Antibody Fv design against Arabidopsis Glutaredoxin-C1

The binder, an antibody Fv, covers the surface of Arabidopsis thaliana Glutaredoxin-C1 around its Cys-Gly-Tyr-Cys motif, where a loop runs into a helix, and extends onto neighbouring helices. All structures and binding outcomes here come from computational prediction, and none has been measured.

Target sequence: MGSMFSGNRMSKEEMEVVVNKAKEIVSAYPVVVFSKTYCGYCQRVKQLLTQLGATFKVLELDEMSDGGEIQSALSEWTGQTTVPNVFIKGNHIGGCDRVMETNKQGKLVPLLTEAGAIADNSSQL

Starting design: VH: EVQLVESGGGLVKPGGSLKLSCAASGFTFDFADMSWVRQTPEKRLEWVAMIIYVDNKKYYPDSVKGRFTISRDNAKNTLYLQMSSLRSEDTAMYYCARLDGRSNFEYWGQGTLVTVSS VL: DIQMTQSPASQSASLGESVTITCLASQTILGELAWYQQKPGKSPQLLIYAADNLEDGVPSRFSGSGSGTKFSFKISSLQAEDFVSYYCQQTHKLPFTFGGGTKLEIK

Predicted complex (target, then binder):
């Protein structure tokens, strides 16, 4: 009876399954934000993306029955243990500081546009 | 300098009500996530309420849910805790706290004492 | 709810010694743990966030380590002002929960 779950240790096989689930999620949407509803840095990232007019998918891990497992899988896969954990076009961007810095450098809007998260106006030439 | 000053504590009978206030200064209160944390006579720390500034969403542990309400008045830079149906186990020092972006309690007031006793 | 079991509840030590305090979580909290110091008659103060990051202004003799379910807080070369109480807190999941505390006393 090794169902001591709350023991929190996934087998190698179980971890692979959850990592693959996370990869499928980030592949399914132009922008994915792994978040918690009460996380201040998560709120700041979501506010920025909203202000930029981006479409993005939010997974509120604190409201999901497997949110802890997904967070562990993201840590295993990307090395980032924290939320917000942001992906654009399947590529790992990082947490709040990395998203804010990417925006300060003028690179975030182009990434969002290339991903199809912001409308592309180039067709009107 | 960040300052948080609690008030409104006192002696109240079981079943009673009390409203705590926390006057904030030294930061932009409107953009801060705020919380109440209590310390029991046995020195245990317990989180009791949190309000998120963006949407004013409120969070409570089951022990106080339905009895306590956190609220804020940004014009007055003041956080509130409305407590009702008070029980003896609610006896504690109540601290106002500001959260950082990682849900740590980075600044704390000095507390206000609530005693629930017959 | 995530239970945080902190040990020891009290510890005696001498100036200049090192001490280690442990927190165990009932389920993984990854690295989402904070450590607080509380002086007598005062409110808690944040020392360490995310298991091992010192808050600004915290002396380097304080350190934290751990991930998953087991976390340690160490004070190297104890100073007189360090003989106070310490608490861990998980920030991984609501409700936020604290360890029971450790009181350091001077021998």

Binder residues carry H: (heavy chain) or L: (light chain), and residues without a prefix belong to the target. Numbering is sequential along each chain and follows no antibody scheme. The starting design is the first running best.

1. The first round combines H:p.Asp33Glu, H:p.Tyr53Gly, H:p.Gly101Phe and L:p.Leu30Ile. Beforehand, H:Asp33 in CDR-H1 grazes Gly40 and Gln43, and H:Tyr53 in CDR-H2 hydrogen-bonds to Gln47. H:Gly101 in CDR-H3 bonds backbone to backbone with Tyr41, and L:Leu30 in CDR-L1 rests on Gln71 and Ser72. Placed in the running best, the substitutions shift predicted binding very unfavorably and are dropped. H:Glu33 bonds to the backbone of Gly40 and Tyr41, H:Gly53 loses contact, H:Phe101 leans on Tyr41 without the backbone bond, and L:Ile30 meets Gly68 and Gln71. The whole binder moves, gaining a bond from H:Asp55 to Gln43 but losing contacts elsewhere with Glu63, Thr37 and Tyr41. A bulky ring in place of glycine may push CDR-H3 away, though no substitution can be blamed alone.

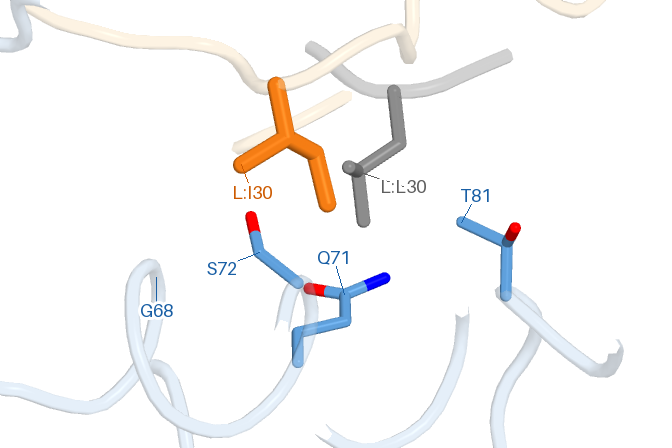
L:p.Leu30Ile beside Gly68, Gln71, Ser72 and Thr81, with the old side chain gray, the new one orange and target residues blue. Each close-up shows one of several predicted models, with close polar atoms joined by dashes; the discussion ignores those that don't recur across predictions.

2. H:p.Tyr59Leu comes with L:p.Thr28Ser. H:Tyr59 in CDR-H2 hydrogen-bonds to Thr37 and lies against Tyr38, while L:Thr28 in CDR-L1 brushes Asn8 and Ser72. The predicted effect is that binding gets neither appreciably stronger nor weaker, so the running best stays. H:Leu59 retains only the Tyr38 packing, and L:Ser28 has no lasting contact. Links to Gln47 and Glu63 also disappear, but H:Ser103, L:Thr91 and L:Lys93 engage Tyr38, which may offset the losses.

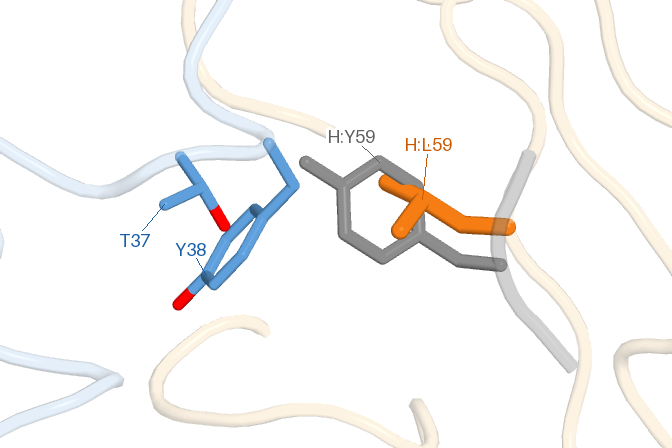
H:p.Tyr59Leu beside Thr37 and Tyr38.

3. L:p.Gln27Met is paired with L:p.Leu94Glu. L:Gln27 in CDR-L1 skims Ser6 and Asn8, and L:Leu94 in CDR-L3 sits against Tyr38. Computed affinity following these substitutions turns out lower, and neither is kept. L:Met27 settles on Gly7, and L:Glu94 still meets Tyr38. Holding a carboxylate against an aromatic ring, partly away from water, is a plausible cost, although the methionine may contribute.

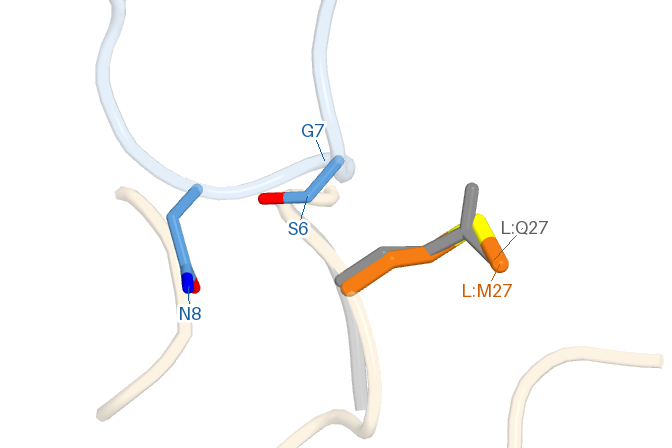
L:p.Gln27Met near Ser6, Gly7 and Asn8.

4. H:p.Lys57Arg alters a CDR-H2 residue that forms a salt bridge with Glu63. Its consequence for modelled complex formation is a gain, and the variant becomes the running best. H:Arg57 preserves the bridge and also lies against Thr37. The longer side chain, with its flat guanidinium group, probably adds packing while supplying the same charge.

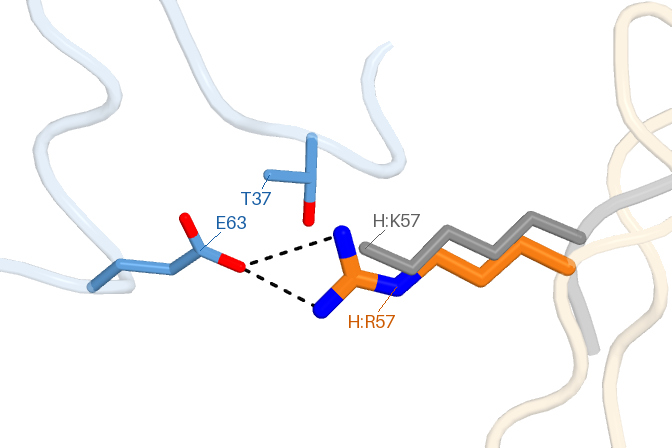
H:p.Lys57Arg with Thr37 and Glu63.

5. H:p.Ile52Thr replaces a CDR-H2 side chain that presses against Tyr38. Set against the running best, the variant is found inferior in predicted binding and is discarded. H:Thr52 makes no persistent contact with the target. In this design, the shorter, more polar residue seems to leave Tyr38 with too little cover.

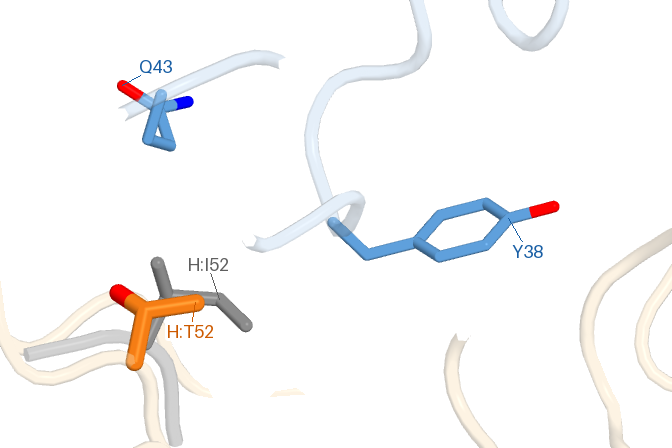
H:p.Ile52Thr near Tyr38 and Gln43.

6. This round makes H:p.Asp33Asn and L:p.Thr91Asn. H:Asp33 now lightly touches Tyr38 and Gly40, and L:Thr91 in CDR-L3 just reaches Tyr38. Placed in the running best, the pair shifts predicted binding favorably, and both are carried forward. H:Asn33 hydrogen-bonds to Gln43, L:Asn91 remains at the fringe of Tyr38, and H:Ser103 comes to rest on that tyrosine. A neutral amide that can donate hydrogen bonds may suit this uncharged patch better than a carboxylate, but the two effects are not separated.

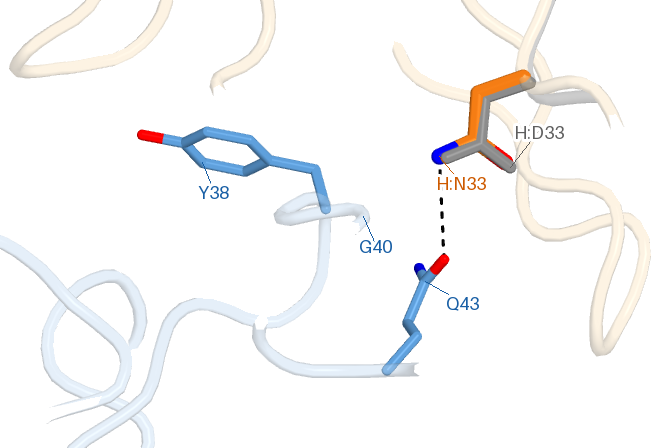
H:p.Asp33Asn with Tyr38, Gly40 and Gln43.

7. H:p.Lys58Thr accompanies L:p.Asn91Ser. H:Lys58 in CDR-H2 has no regular target contact, and L:Asn91 only grazes Tyr38. The expected effect is binding of about the same strength, and neither substitution is adopted. H:Thr58 likewise stays off the target, and L:Ser91 keeps the faint contact. This suggests that the amide of L:Asn91 is not essential.

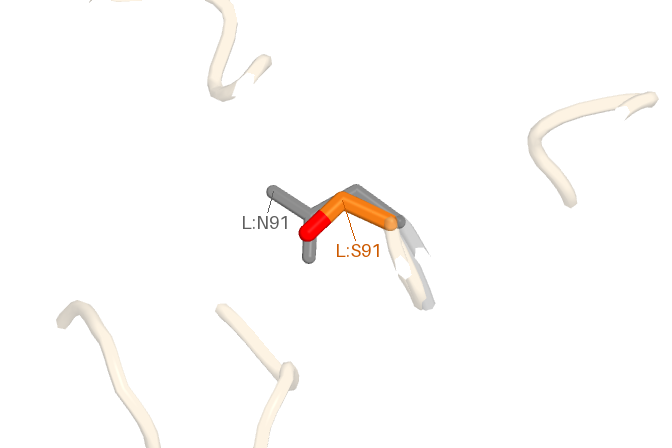
L:p.Asn91Ser, with no target residue near enough to draw.

8. The substitutions are H:p.Phe31Asp in CDR-H1, H:p.Lys58Thr in CDR-H2, L:p.Gly31Lys in CDR-L1 and L:p.Glu55Ala in CDR-L2. None of the old residues consistently touches the target. Computed affinity turns out higher, and all four enter the running best. The new residues make no stable contact either, although H:Asn33 gains a hydrogen bond to the Tyr38 backbone. Direct contacts at the substituted sites do not explain the gain; an indirect effect on loop shape or charge distribution is possible.

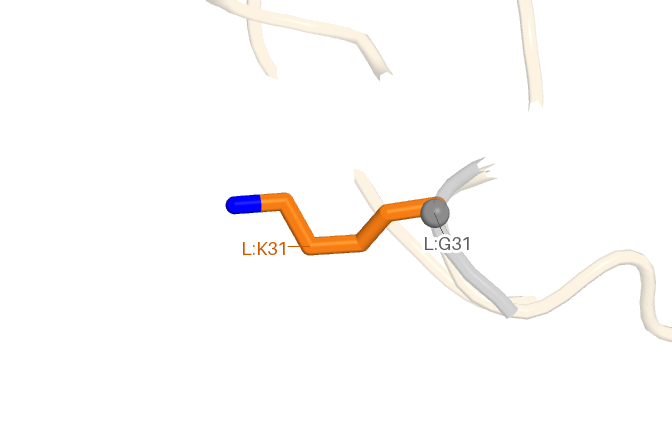
L:p.Gly31Lys, with no target residue within drawing range.

9. H:p.Asn33Arg replaces the asparagine bonded to the Tyr38 backbone. The consequence for predicted complex formation is a large loss, so H:Asn33 stays. H:Arg33 bonds to the backbone of Tyr38 and Cys39 and lies over Gly40, so the contacts alone do not account for the result. A long, charged side chain may cost more in crowding and lost hydration than those bonds repay.

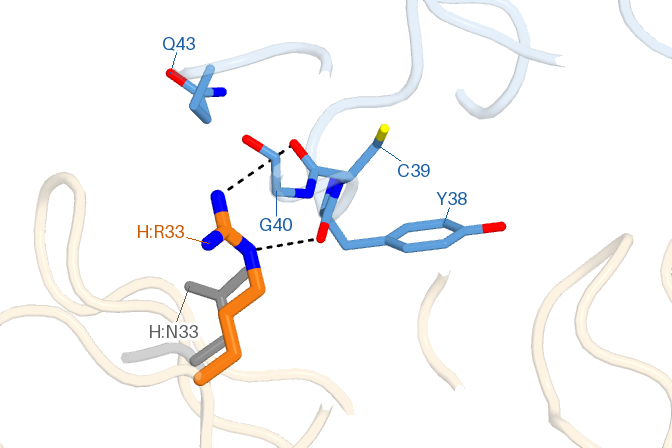
H:p.Asn33Arg with Tyr38, Cys39, Gly40 and Gln43.

10. H:p.Val54Leu is combined with L:p.Phe96Tyr. H:Val54 in CDR-H2 rests on Gln43, and L:Phe96 in CDR-L3 on Tyr38. Set against the running best, this variant has inferior modelled binding and is not kept. H:Leu54 spans Gln43 and Gln47 and adds a backbone hydrogen bond to Gln43, while L:Tyr96 stays on Tyr38. H:Ile52 and H:Tyr53 also close on Gln43, and the H:Asp31 backbone bonds to Arg44. These additions leave the loss unexplained, though a buried hydroxyl or strain around the larger leucine could be responsible.

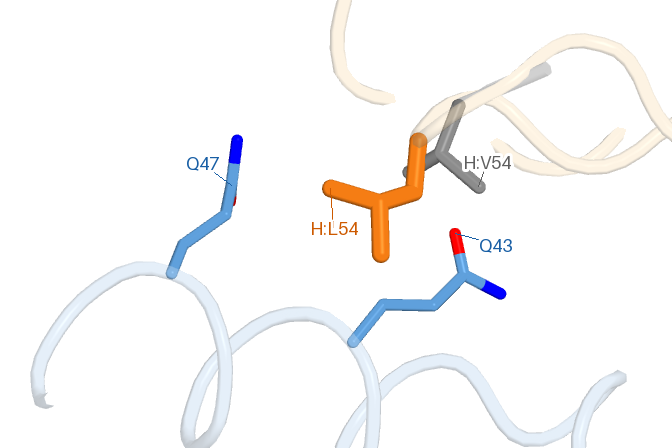
H:p.Val54Leu beside Gln43 and Gln47.

11. H:p.Asn33Trp puts an indole where the amide bonds to the Tyr38 backbone. Placed in the running best, it shifts predicted binding unfavorably and is dropped. H:Trp33 maintains that bond and spreads across Tyr38, Gly40 and Gln43. The site probably prefers a compact residue, and the absence of charge may explain why tryptophan costs less than arginine.

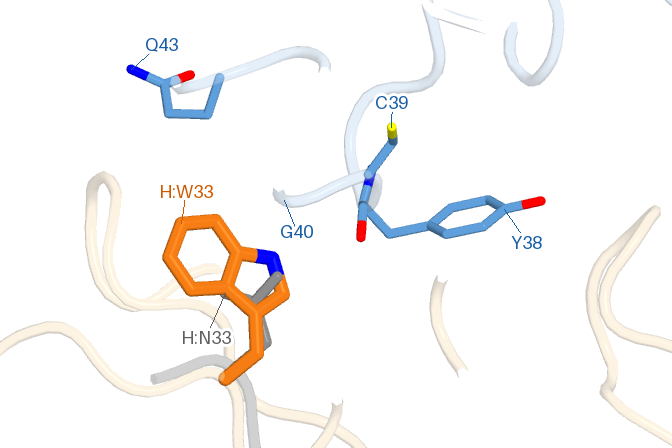
H:p.Asn33Trp with Tyr38, Cys39, Gly40 and Gln43.

12. This round joins H:p.Tyr53Gly, H:p.Tyr59His, L:p.Thr28Asp and L:p.Glu32Asp. H:Tyr53 now only skims Gln43 and Gln47, while H:Tyr59 bonds to Thr37 and covers Tyr38. In CDR-L1, L:Thr28 rests on Asn8, and L:Glu32 has a salt bridge with Lys36 and a hydrogen bond to Gln71. The predicted effect is much weaker binding, and the running best stands. L:Asp32 preserves the glutamate's interactions, but H:Gly53 loses contact, H:His59 scarcely reaches Thr37, and L:Asp28 merely brushes Asn8, Arg9 and Ser72. Looser packing at Tyr38 and Asn8 is a possible cause. Glycine may also make CDR-H2 too flexible, which would fit round 1, but neither round isolates it.

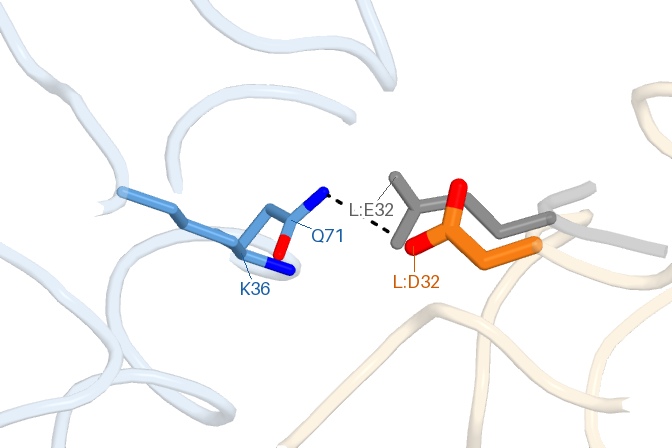
L:p.Glu32Asp with Lys36 and Gln71.

13. H:p.Gly101Ser is made alongside L:p.Leu30Ile, L:p.His92Asn and L:p.Leu94Tyr. H:Gly101 bonds backbone to backbone with Gly40 and Tyr41, and L:Leu30 lies on Gln71, Ser72 and Thr81. In CDR-L3, the L:His92 backbone bonds to Lys36, and L:Leu94 flanks Tyr38. Computed affinity turns out far lower, and the set is discarded. The old contacts persist, while H:Ser101 adds packing and a bond to Arg44, L:Asn92 bonds to Tyr38, and L:Tyr94 reaches Asp62. Nothing in these contacts explains the drop. As in round 1, H:Gly101 and L:Leu30 change together, so either could be sensitive.

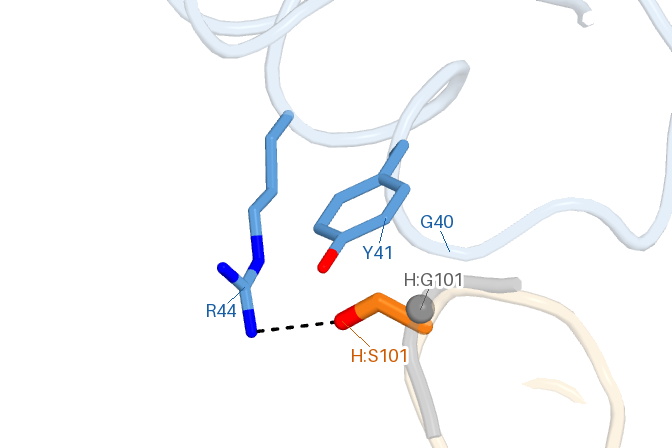
H:p.Gly101Ser with Gly40, Tyr41 and Arg44.

14. H:p.Ile52Thr returns in the current design, where H:Ile52 still sits against Tyr38. It makes essentially no difference to predicted complex formation, and isoleucine is retained. H:Thr52 stays in faint contact with Thr37 and Tyr38. Substitutions adopted since round 5 may hold this target loop well enough to make the isoleucine less important.

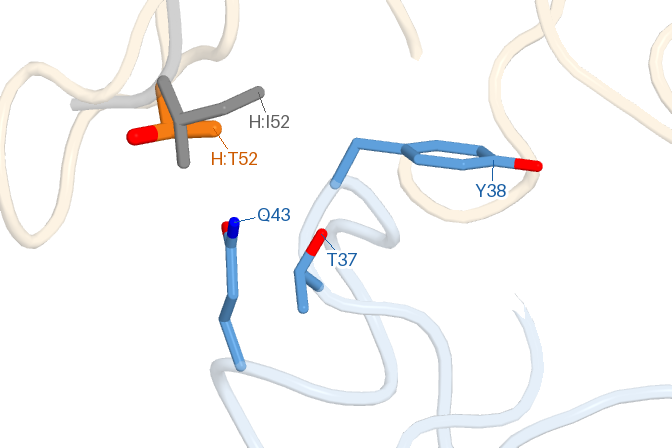
H:p.Ile52Thr near Thr37, Tyr38 and Gln43.

The overall best is the design from round 8, predicted to bind far better than the start and with a confidently modelled interface. It carries H:p.Phe31Asp, H:p.Asp33Asn, H:p.Lys57Arg, H:p.Lys58Thr, L:p.Gly31Lys, L:p.Glu55Ala and L:p.Thr91Asn.

Final design: VH: EVQLVESGGGLVKPGGSLKLSCAASGFTFDDANMSWVRQTPEKRLEWVAMIIYVDNRTYYPDSVKGRFTISRDNAKNTLYLQMSSLRSEDTAMYYCARLDGRSNFEYWGQGTLVTVSS VL: DIQMTQSPASQSASLGESVTITCLASQTILKELAWYQQKPGKSPQLLIYAADNLADGVPSRFSGSGSGTKFSFKISSLQAEDFVSYYCQQNHKLPFTFGGGTKLEIK

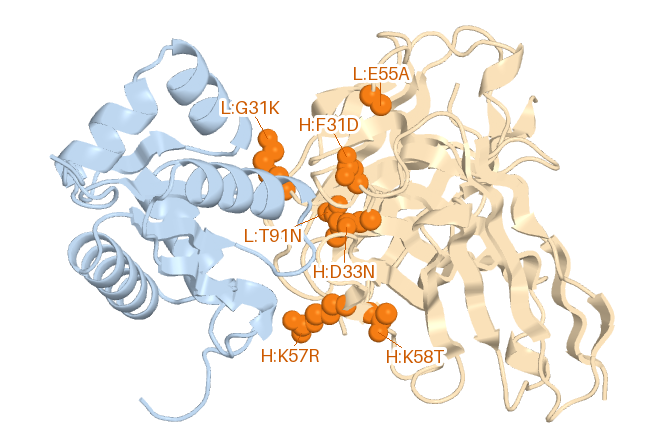
The final complex, with the target pale blue, the binder pale orange and side chains that differ from the start as orange spheres.

The predictions favor a binder that surrounds Tyr38 with hydrophobic and aromatic side chains, here H:Met50, H:Ile52, H:Tyr59, L:Leu94 and L:Phe96, and meets its backbone with a compact, neutral amide at H:Asn33. Complementary charges flank this centre: L:Glu32 pairs with Lys36, and H:Arg57, preferred over lysine, pairs with Glu63. The favored design also keeps the small H:Gly101 against the Gly40 and Tyr41 backbone, H:Val54 on Gln43, and L:Leu30 on Gln71, Ser72 and Thr81.

The clearest thing to avoid is a bulky replacement for H:Asn33, especially a charged one. Combined substitutions argue more tentatively against replacing H:Gly101, reducing H:Tyr53 to glycine, or adding polar groups at L:Leu94 and L:Phe96. On this surface, larger side chains often add contacts while predicted binding weakens.